Interviewer: What surface of the target does the binder cover?

Designer: Mostly a face of beta strands and an adjoining loop on a ribosomal subunit interface protein from the Parcubacteria group. Every structure and outcome here is computed, with no experimental confirmation.

Interviewer: The target sequence is: MRVVLKQKNLAFTPAIREYADKKLVTPVRRIVGRGAADELVILEIEIARTTTHQRKGLVYYAEANVSWGKKLIRVEAQDQDIYAAIDALKDELEGRLKSLKEKSVSLNRKRARNAKQIIRQKM

The starting nanobody, numbered sequentially like the target, is: QVQLVESGGGLVRTGGSLRLSCAASGSGLDYGFMKWYRQAPGLQREWIATISTQGATDYASSVEGRFTGSRENEETVYLYLNNLEPEDTAVYYCEVYDYNSRRTYWGQGTQVTVSS

In silico complex, binder last:
């Protein structure tokens, strides 16, 4: 899996990087699995500071994009705290990735059963 | 250094269609995701589409079902705009991440104007 870190008006400090790794990189890698299929996965994480006027409110922005073969998932969040914005990304991203993985597995099993049934009918 | 050039904008009537193009050029052919944004007068820039290195797509809800992105190769993407409405009037921008320079590049934009 290739991981890309992007930033705008906010730096990936060691603390933010470790948090993003724990909350986004590790869970995504776990869901997509390991081996040859993992080489087709790209995780892009962006963090930003979105306003220059306010010291409170939704000043921080986080975004994640996961490319997994022919599938692409984009999630974004804003919060007053960058760690909270990353938490919001984690929950949505994990749910969408797990749903995508389950659909792919179910479709492949259905196609395999259908192919076997067609061969049996012709024999 | 990478340059992005958008093209294909123009004036169309409501319900019309356009094809936008975005072409990257420069050293290296290791480009990441290519993204489409738009900016209407007086508004902030809005993300509308992302196209992965393998041609997978995701869309903003405001354009899903009407706009279709595709990727010809590492350096070229298209955005097909269908069933255009006056609210789609904006400057359309393309963005690419270059793995070699580890930088994001933007094009100059192409104007789309939808008349009633």
């Amino acid at each position: 899996m290739r991981v890309v870190l992007k930033q705008k008006n906010l730096a990936f400090t060691p603390a933010i990087r470790e948090y993003a790794d724990k909350k986004l990189v590790t869970p995504v890698r776990r869901i997509v699995g390991r081996g040859a299929a993992d080489e087709l996965v790209i995780l892009e994480i962006e963090i930003a500071r979105t306003t220059t006027h306010q010291r409170k409110g939704l000043v921080y922005y986080a975004e994640a994009n996961v490319s997994w073969g022919k599938k692409l998932i984009r999630v974004e969040a804003q919060d007053q705290d960058i760690y909270a914005a990353i938490d919001a990304l984690k929950d949505e991203l994990e749910g969408r990735l797990k749903s995508l993985k389950e659909k792919s597995v179910s479709l492949n099993r259905k196609r395999a059963r259908n192919a076997k049934q067609i061969i049996r009918q012709k024999m | 250094q990478v340059q992005l050039v958008e093209s294909g904008g123009g004036l169309v009537r409501t319900g019309g269609s356009l094809r936008l193009s975005c072409a990257a050029s420069g050293s290296g052919l290791d480009y990441g995701f290519m993204k489409w944004y738009r900016q209407a007068p007086g508004l902030q820039r809005e993300w509308i589409a992302t196209i992965s290195t393998q041609g997978a797509t995701d869309y903003a809800s405001s354009v899903e079902g009407r706009f279709t992105g595709s990727r010809e190769n590492e350096e070229t993407v298209y955005l097909y705009l269908n069933n255009l409405e006056p609210e789609d009037t904006a400057v359309y921008y393309c963005e690419v991440y270059d793995y070699n320079s580890r930088r994001t590049y933007w094009g100059q934009g192409t104007q789309v104007t939808v008349s009633s």

Is Y97E bad news for predicted binding?

Designer: Yes, very bad. In CDR3, the binder's Y97 lies against target V4 and K6. Glutamate could in principle pair with that lysine, but the model finds no reliable complex, suggesting that the ring's broad surface matters more.

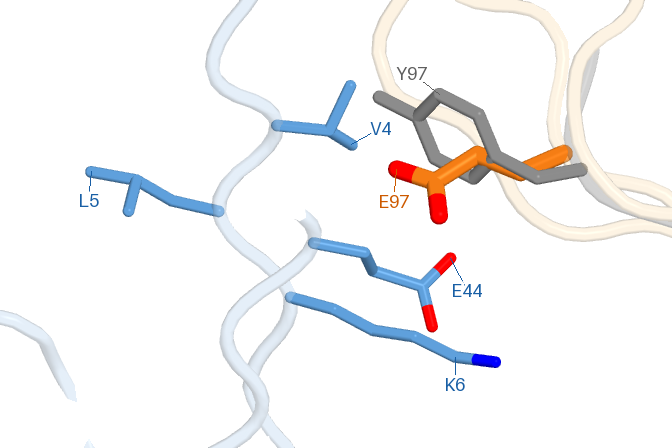
Y97E near target V4, L5, K6 and E44, with the old side chain gray, the new one orange and target residues blue. The close-ups each come from a single predicted structure, whose polar contacts are dashed; the text goes by what most predictions agree on, which may be fewer bonds.

Interviewer: Is F33W predicted to be enhancing, neutral or detrimental?

Designer: Strongly detrimental. The binder's F33, in CDR1, nestles among target I42, E44, N65, S67 and L72. Tryptophan leaves the binding mode uncertain, probably because its double ring is too large for that space.

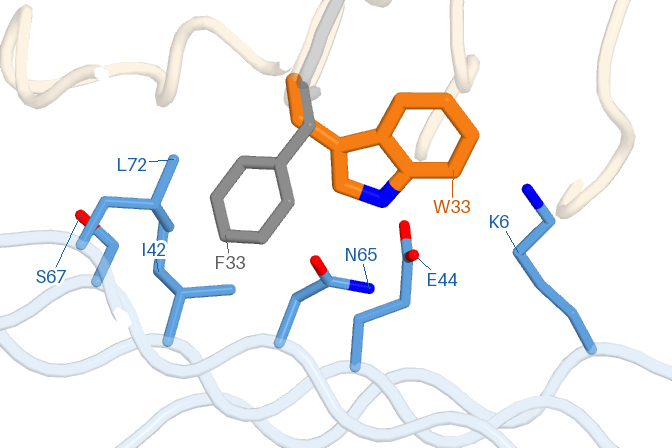
F33W overlaid on the lead's pose, with target I42, E44, N65, S67 and L72.

Interviewer: Does the A56S candidate hold on as well as the start?

Designer: No, its predicted hold is weaker. Binder A56, in CDR2, rests against target K70 and K71, and so does serine. The contacts don't explain the drop, though the added hydroxyl may crowd the spot.

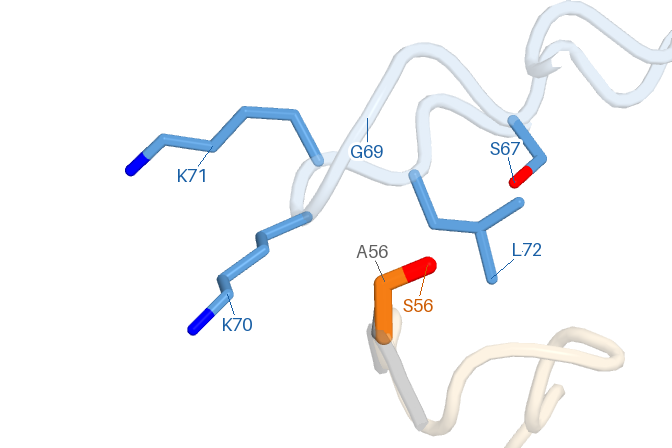
A56S beside target G69, K70, K71 and L72.

Interviewer: Frankly, is F33Y bad news?

Designer: Yes, predicted binding suffers badly, with no dependable placement on the target. Tyrosine only adds a hydroxyl to the ring beside target I42 and L72. Together with tryptophan, that suggests phenylalanine already fills the available room.

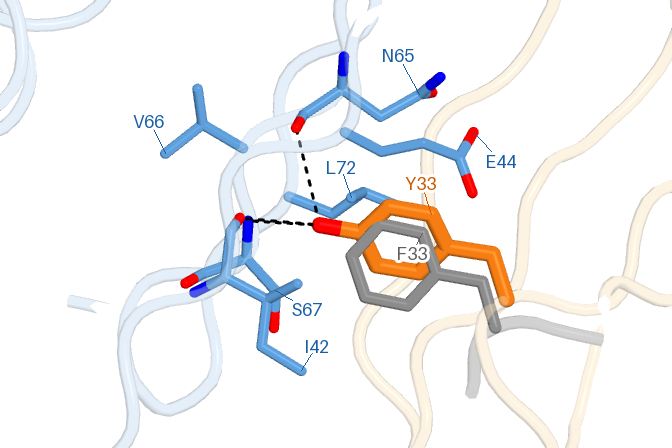
F33Y among target I42, E44, N65, S67 and L72.

Interviewer: Is complex formation favored or disfavored by A56Q?

Designer: Heavily disfavored in the prediction. Glutamine puts a long polar arm where the binder's methyl group meets target K70 and K71, and no convincing complex emerges. As with serine, I suspect a lack of space.

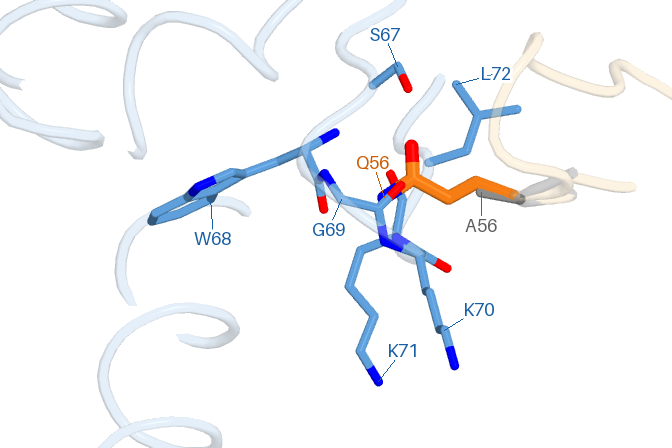
A56Q overlaid on the lead's pose, near target G69, K70, K71 and L72.

Interviewer: May I ask whether E95G is bad for binding?

Designer: It is, and the predicted loss is large. The binder's E95, in CDR3, forms a salt bridge with target K6. Glycine cannot supply one, and the docking becomes uncertain, so that charge pair probably helps anchor the binder.

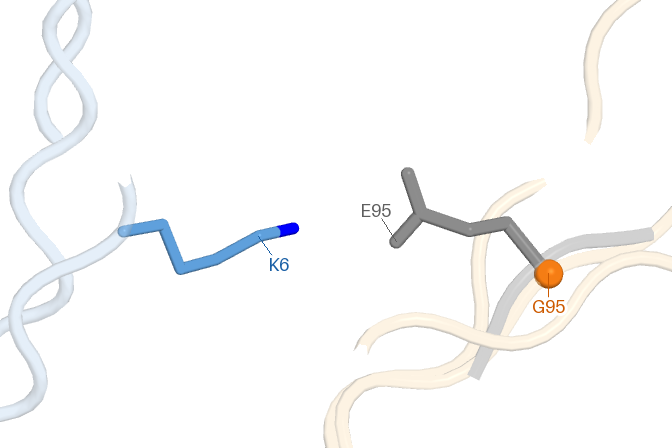
E95G overlaid on the lead's pose, beside target K6.

Interviewer: How would you classify the effect of T50Y on predicted affinity?

Designer: Highly detrimental. Binder T50, in CDR2, presses a compact side chain against target L72. The model cannot place the tyrosine variant with confidence, likely because the ring needs far more room.

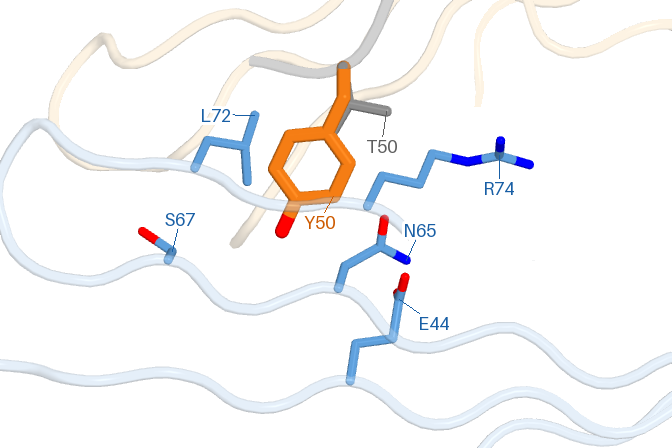
T50Y with target N65, S67, L72 and R74.

Interviewer: Does the D58Y variant keep its grip?

Designer: No, the modelled grip is far weaker. In CDR2, binder D58 touches target L72, hydrogen bonds to the backbone of R74 and forms a salt bridge with R96. Tyrosine gives no trustworthy complex. It changes both charge and size, so this candidate alone cannot say which matters.

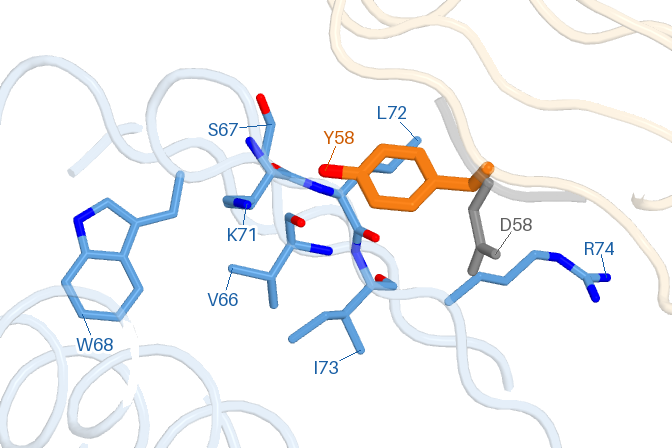
D58Y overlaid on the lead's pose, near target L72, I73 and R74.

Interviewer: Plainly, is A56P bad news?

Designer: Yes, predicted binding falls steeply, and the alanine's contact with target K70 and K71 gives way to an unsettled docking. Proline adds bulk and restricts the backbone, and either could disturb this CDR2 turn.

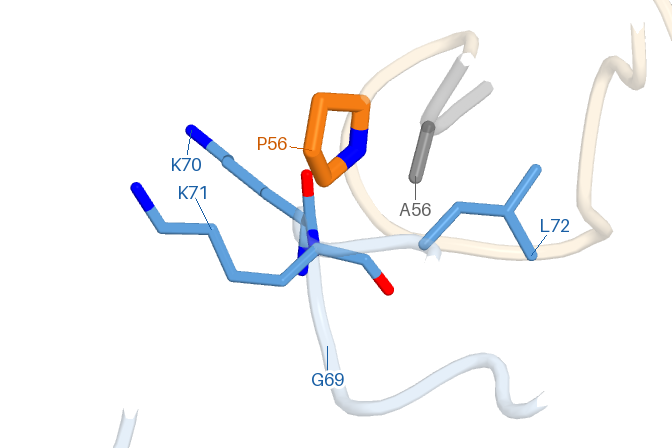
A56P overlaid on the lead's pose, near target G69, K70, K71 and L72.

Interviewer: Does A56G favor or disfavor the complex?

Designer: It favors it in the prediction, and becomes the current lead. Glycine only grazes target K70 and L72, but its neighbors gain: binder Q54 hydrogen bonds to the backbone of target L40, and binder D58 now leans on target R74. Since serine, glutamine and proline all do worse, I infer that CDR2 settles best with the smallest, most flexible residue here.

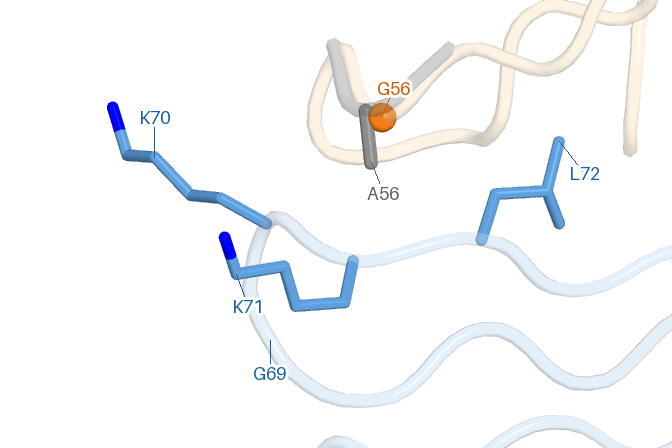
A56G beside target G69, K70, K71 and L72.

Interviewer: With A56G carried forward, is S52R bad for binding?

Designer: Yes, it is predicted to be much worse than the current lead. Binder S52, in CDR2, makes a hydrogen bond with target S67. Arginine is probably too long for such a close pairing, and no clear binding mode remains.

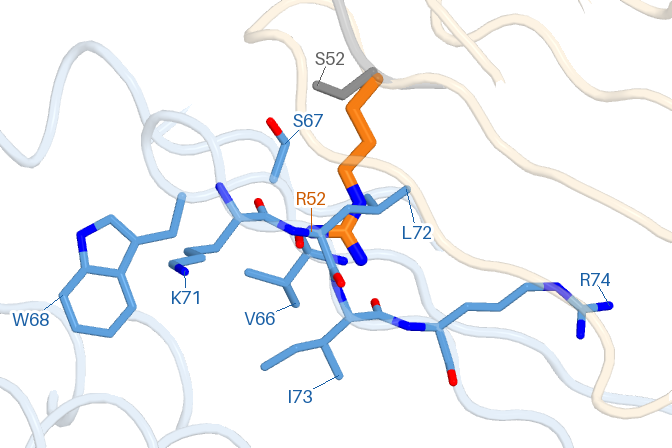
S52R overlaid on the lead's pose, near target S67, K71, L72 and R74.

Interviewer: Enhancing, neutral or detrimental: where does K35D fall?

Designer: Severely detrimental, by prediction. Binder K35, in CDR1, forms salt bridges with target E44 and E63, although target K6 is close by. Aspartate yields no reliable complex, plausibly because it is shorter and faces those glutamates with their own charge.

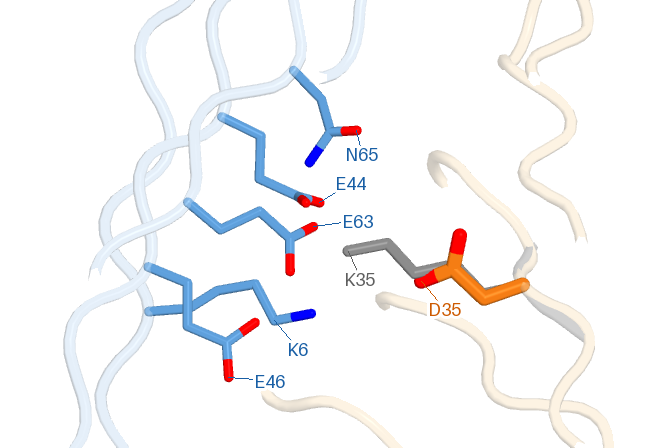
K35D overlaid on the lead's pose, with target K6, E44, E46 and E63.

Interviewer: Does F33W, now made on the A56G lead, hold on as well as that lead?

Designer: No, far less well in the model, which again finds no credible docking. The change in CDR2 apparently makes no extra room where phenylalanine meets target I42, N65 and L72.

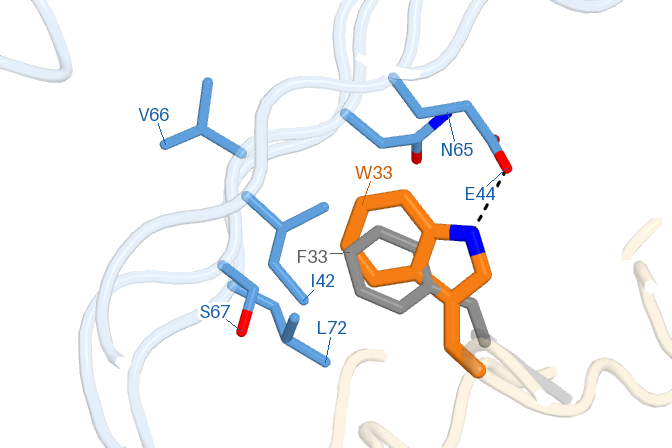
F33W among target I42, E44, N65, S67 and L72.

Interviewer: Honestly, is K35R bad news?

Designer: Yes, expected binding drops sharply. Arginine keeps the positive charge that pairs with target E44 and E63, yet the complex becomes uncertain. Taken with aspartate, this suggests the site needs lysine's shape as well as its charge.

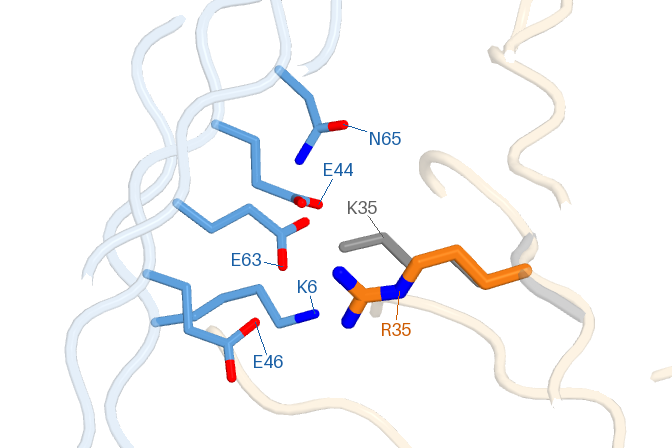
K35R overlaid on the lead's pose, with target K6, E44, E46 and E63.

Interviewer: Is complex formation helped or hindered by D58S?

Designer: Helped, according to the prediction, so it joins A56G in the current lead. Serine keeps the contact with target L72 but gives up those with R74 and R96, while binder S52 gains contact with L72. The salt bridge therefore seems dispensable. Given the tyrosine result, small size may be what counts.

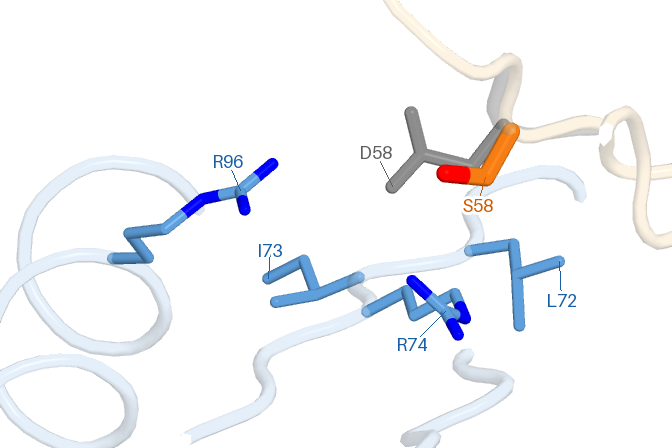
D58S near target L72, I73, R74 and R96.

Interviewer: Would T104P be bad news for binding?

Designer: Yes, predicted binding weakens and the lead stays. Binder T104, in CDR3, only brushes target K6, and proline makes no consistent contact. So small a loss hardly explains the result, but proline may distort the CDR3 backbone.

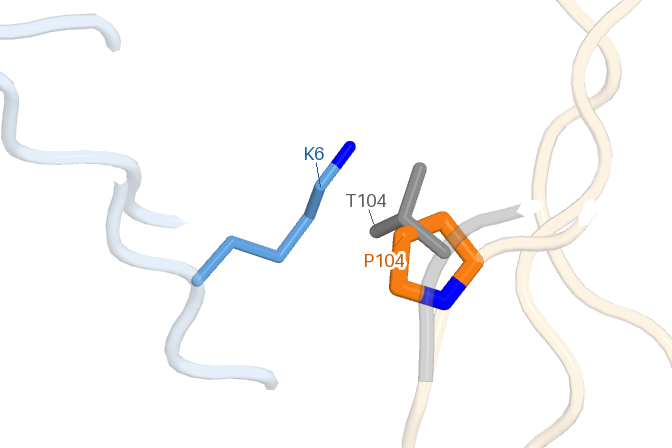
T104P near target K6.

Interviewer: How do you class the predicted effect of G32K?

Designer: Enhancing, and it is kept. Binder G32, in CDR1, has no lasting contact, whereas lysine lies along target R2 and I42. Binder Q54 also reaches target I42 and hydrogen bonds to the side chain and backbone of S67. These gains seem to outweigh the like charge near R2 and some lost contacts: binder S52 with target L72, Y97 with V4, and Y99 with R2.

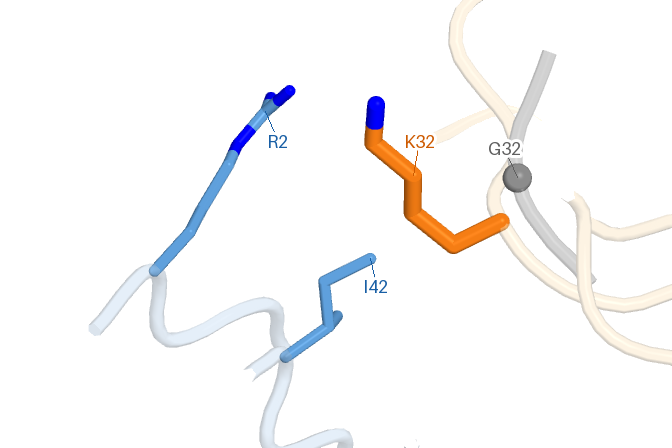
G32K beside target R2 and I42.

Interviewer: Which design is best overall?

Designer: G32K/A56G/D58S, predicted to bind far better than the start, with a confidently modelled interface. Its sequence is: QVQLVESGGGLVRTGGSLRLSCAASGSGLDYKFMKWYRQAPGLQREWIATISTQGGTSYASSVEGRFTGSRENEETVYLYLNNLEPEDTAVYYCEVYDYNSRRTYWGQGTQVTVSS

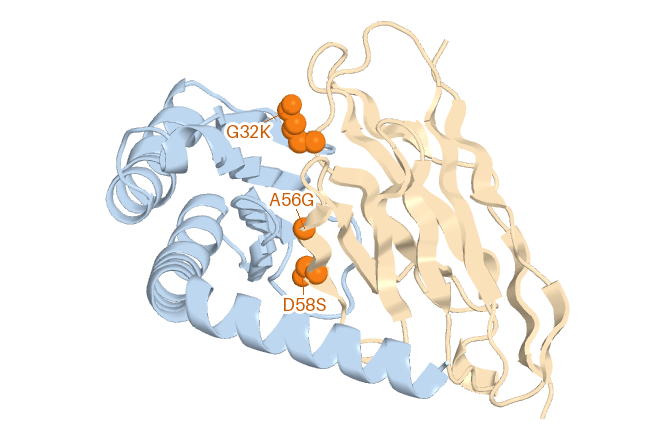
The final complex, with the target pale blue, the binder pale orange and side chains that differ from the start as orange spheres.

Interviewer: So what does this target want from a binder?

Designer: The predictions favor phenylalanine at binder position 33, between target I42 and L72, and complementary charges nearby: binder K35 against target E44, E46 and E63, and binder E95 against target K6. They also favor tyrosine at 97, alongside K6, and lysine at 32, reaching target R2 and I42.

In CDR2 they favor small residues: T50 and S58 against target L72, S52 bonding to target S67, and glycine at 56. Binder D30, W47, Q54 and Y99 also contact the target, though no mutation tests them.

The changes to avoid are larger rings at 33, bulk at 50, 52, 56 or 58, proline at 56 or 104, loss of the acid at 95, an acid at 97, and replacing K35, even with arginine.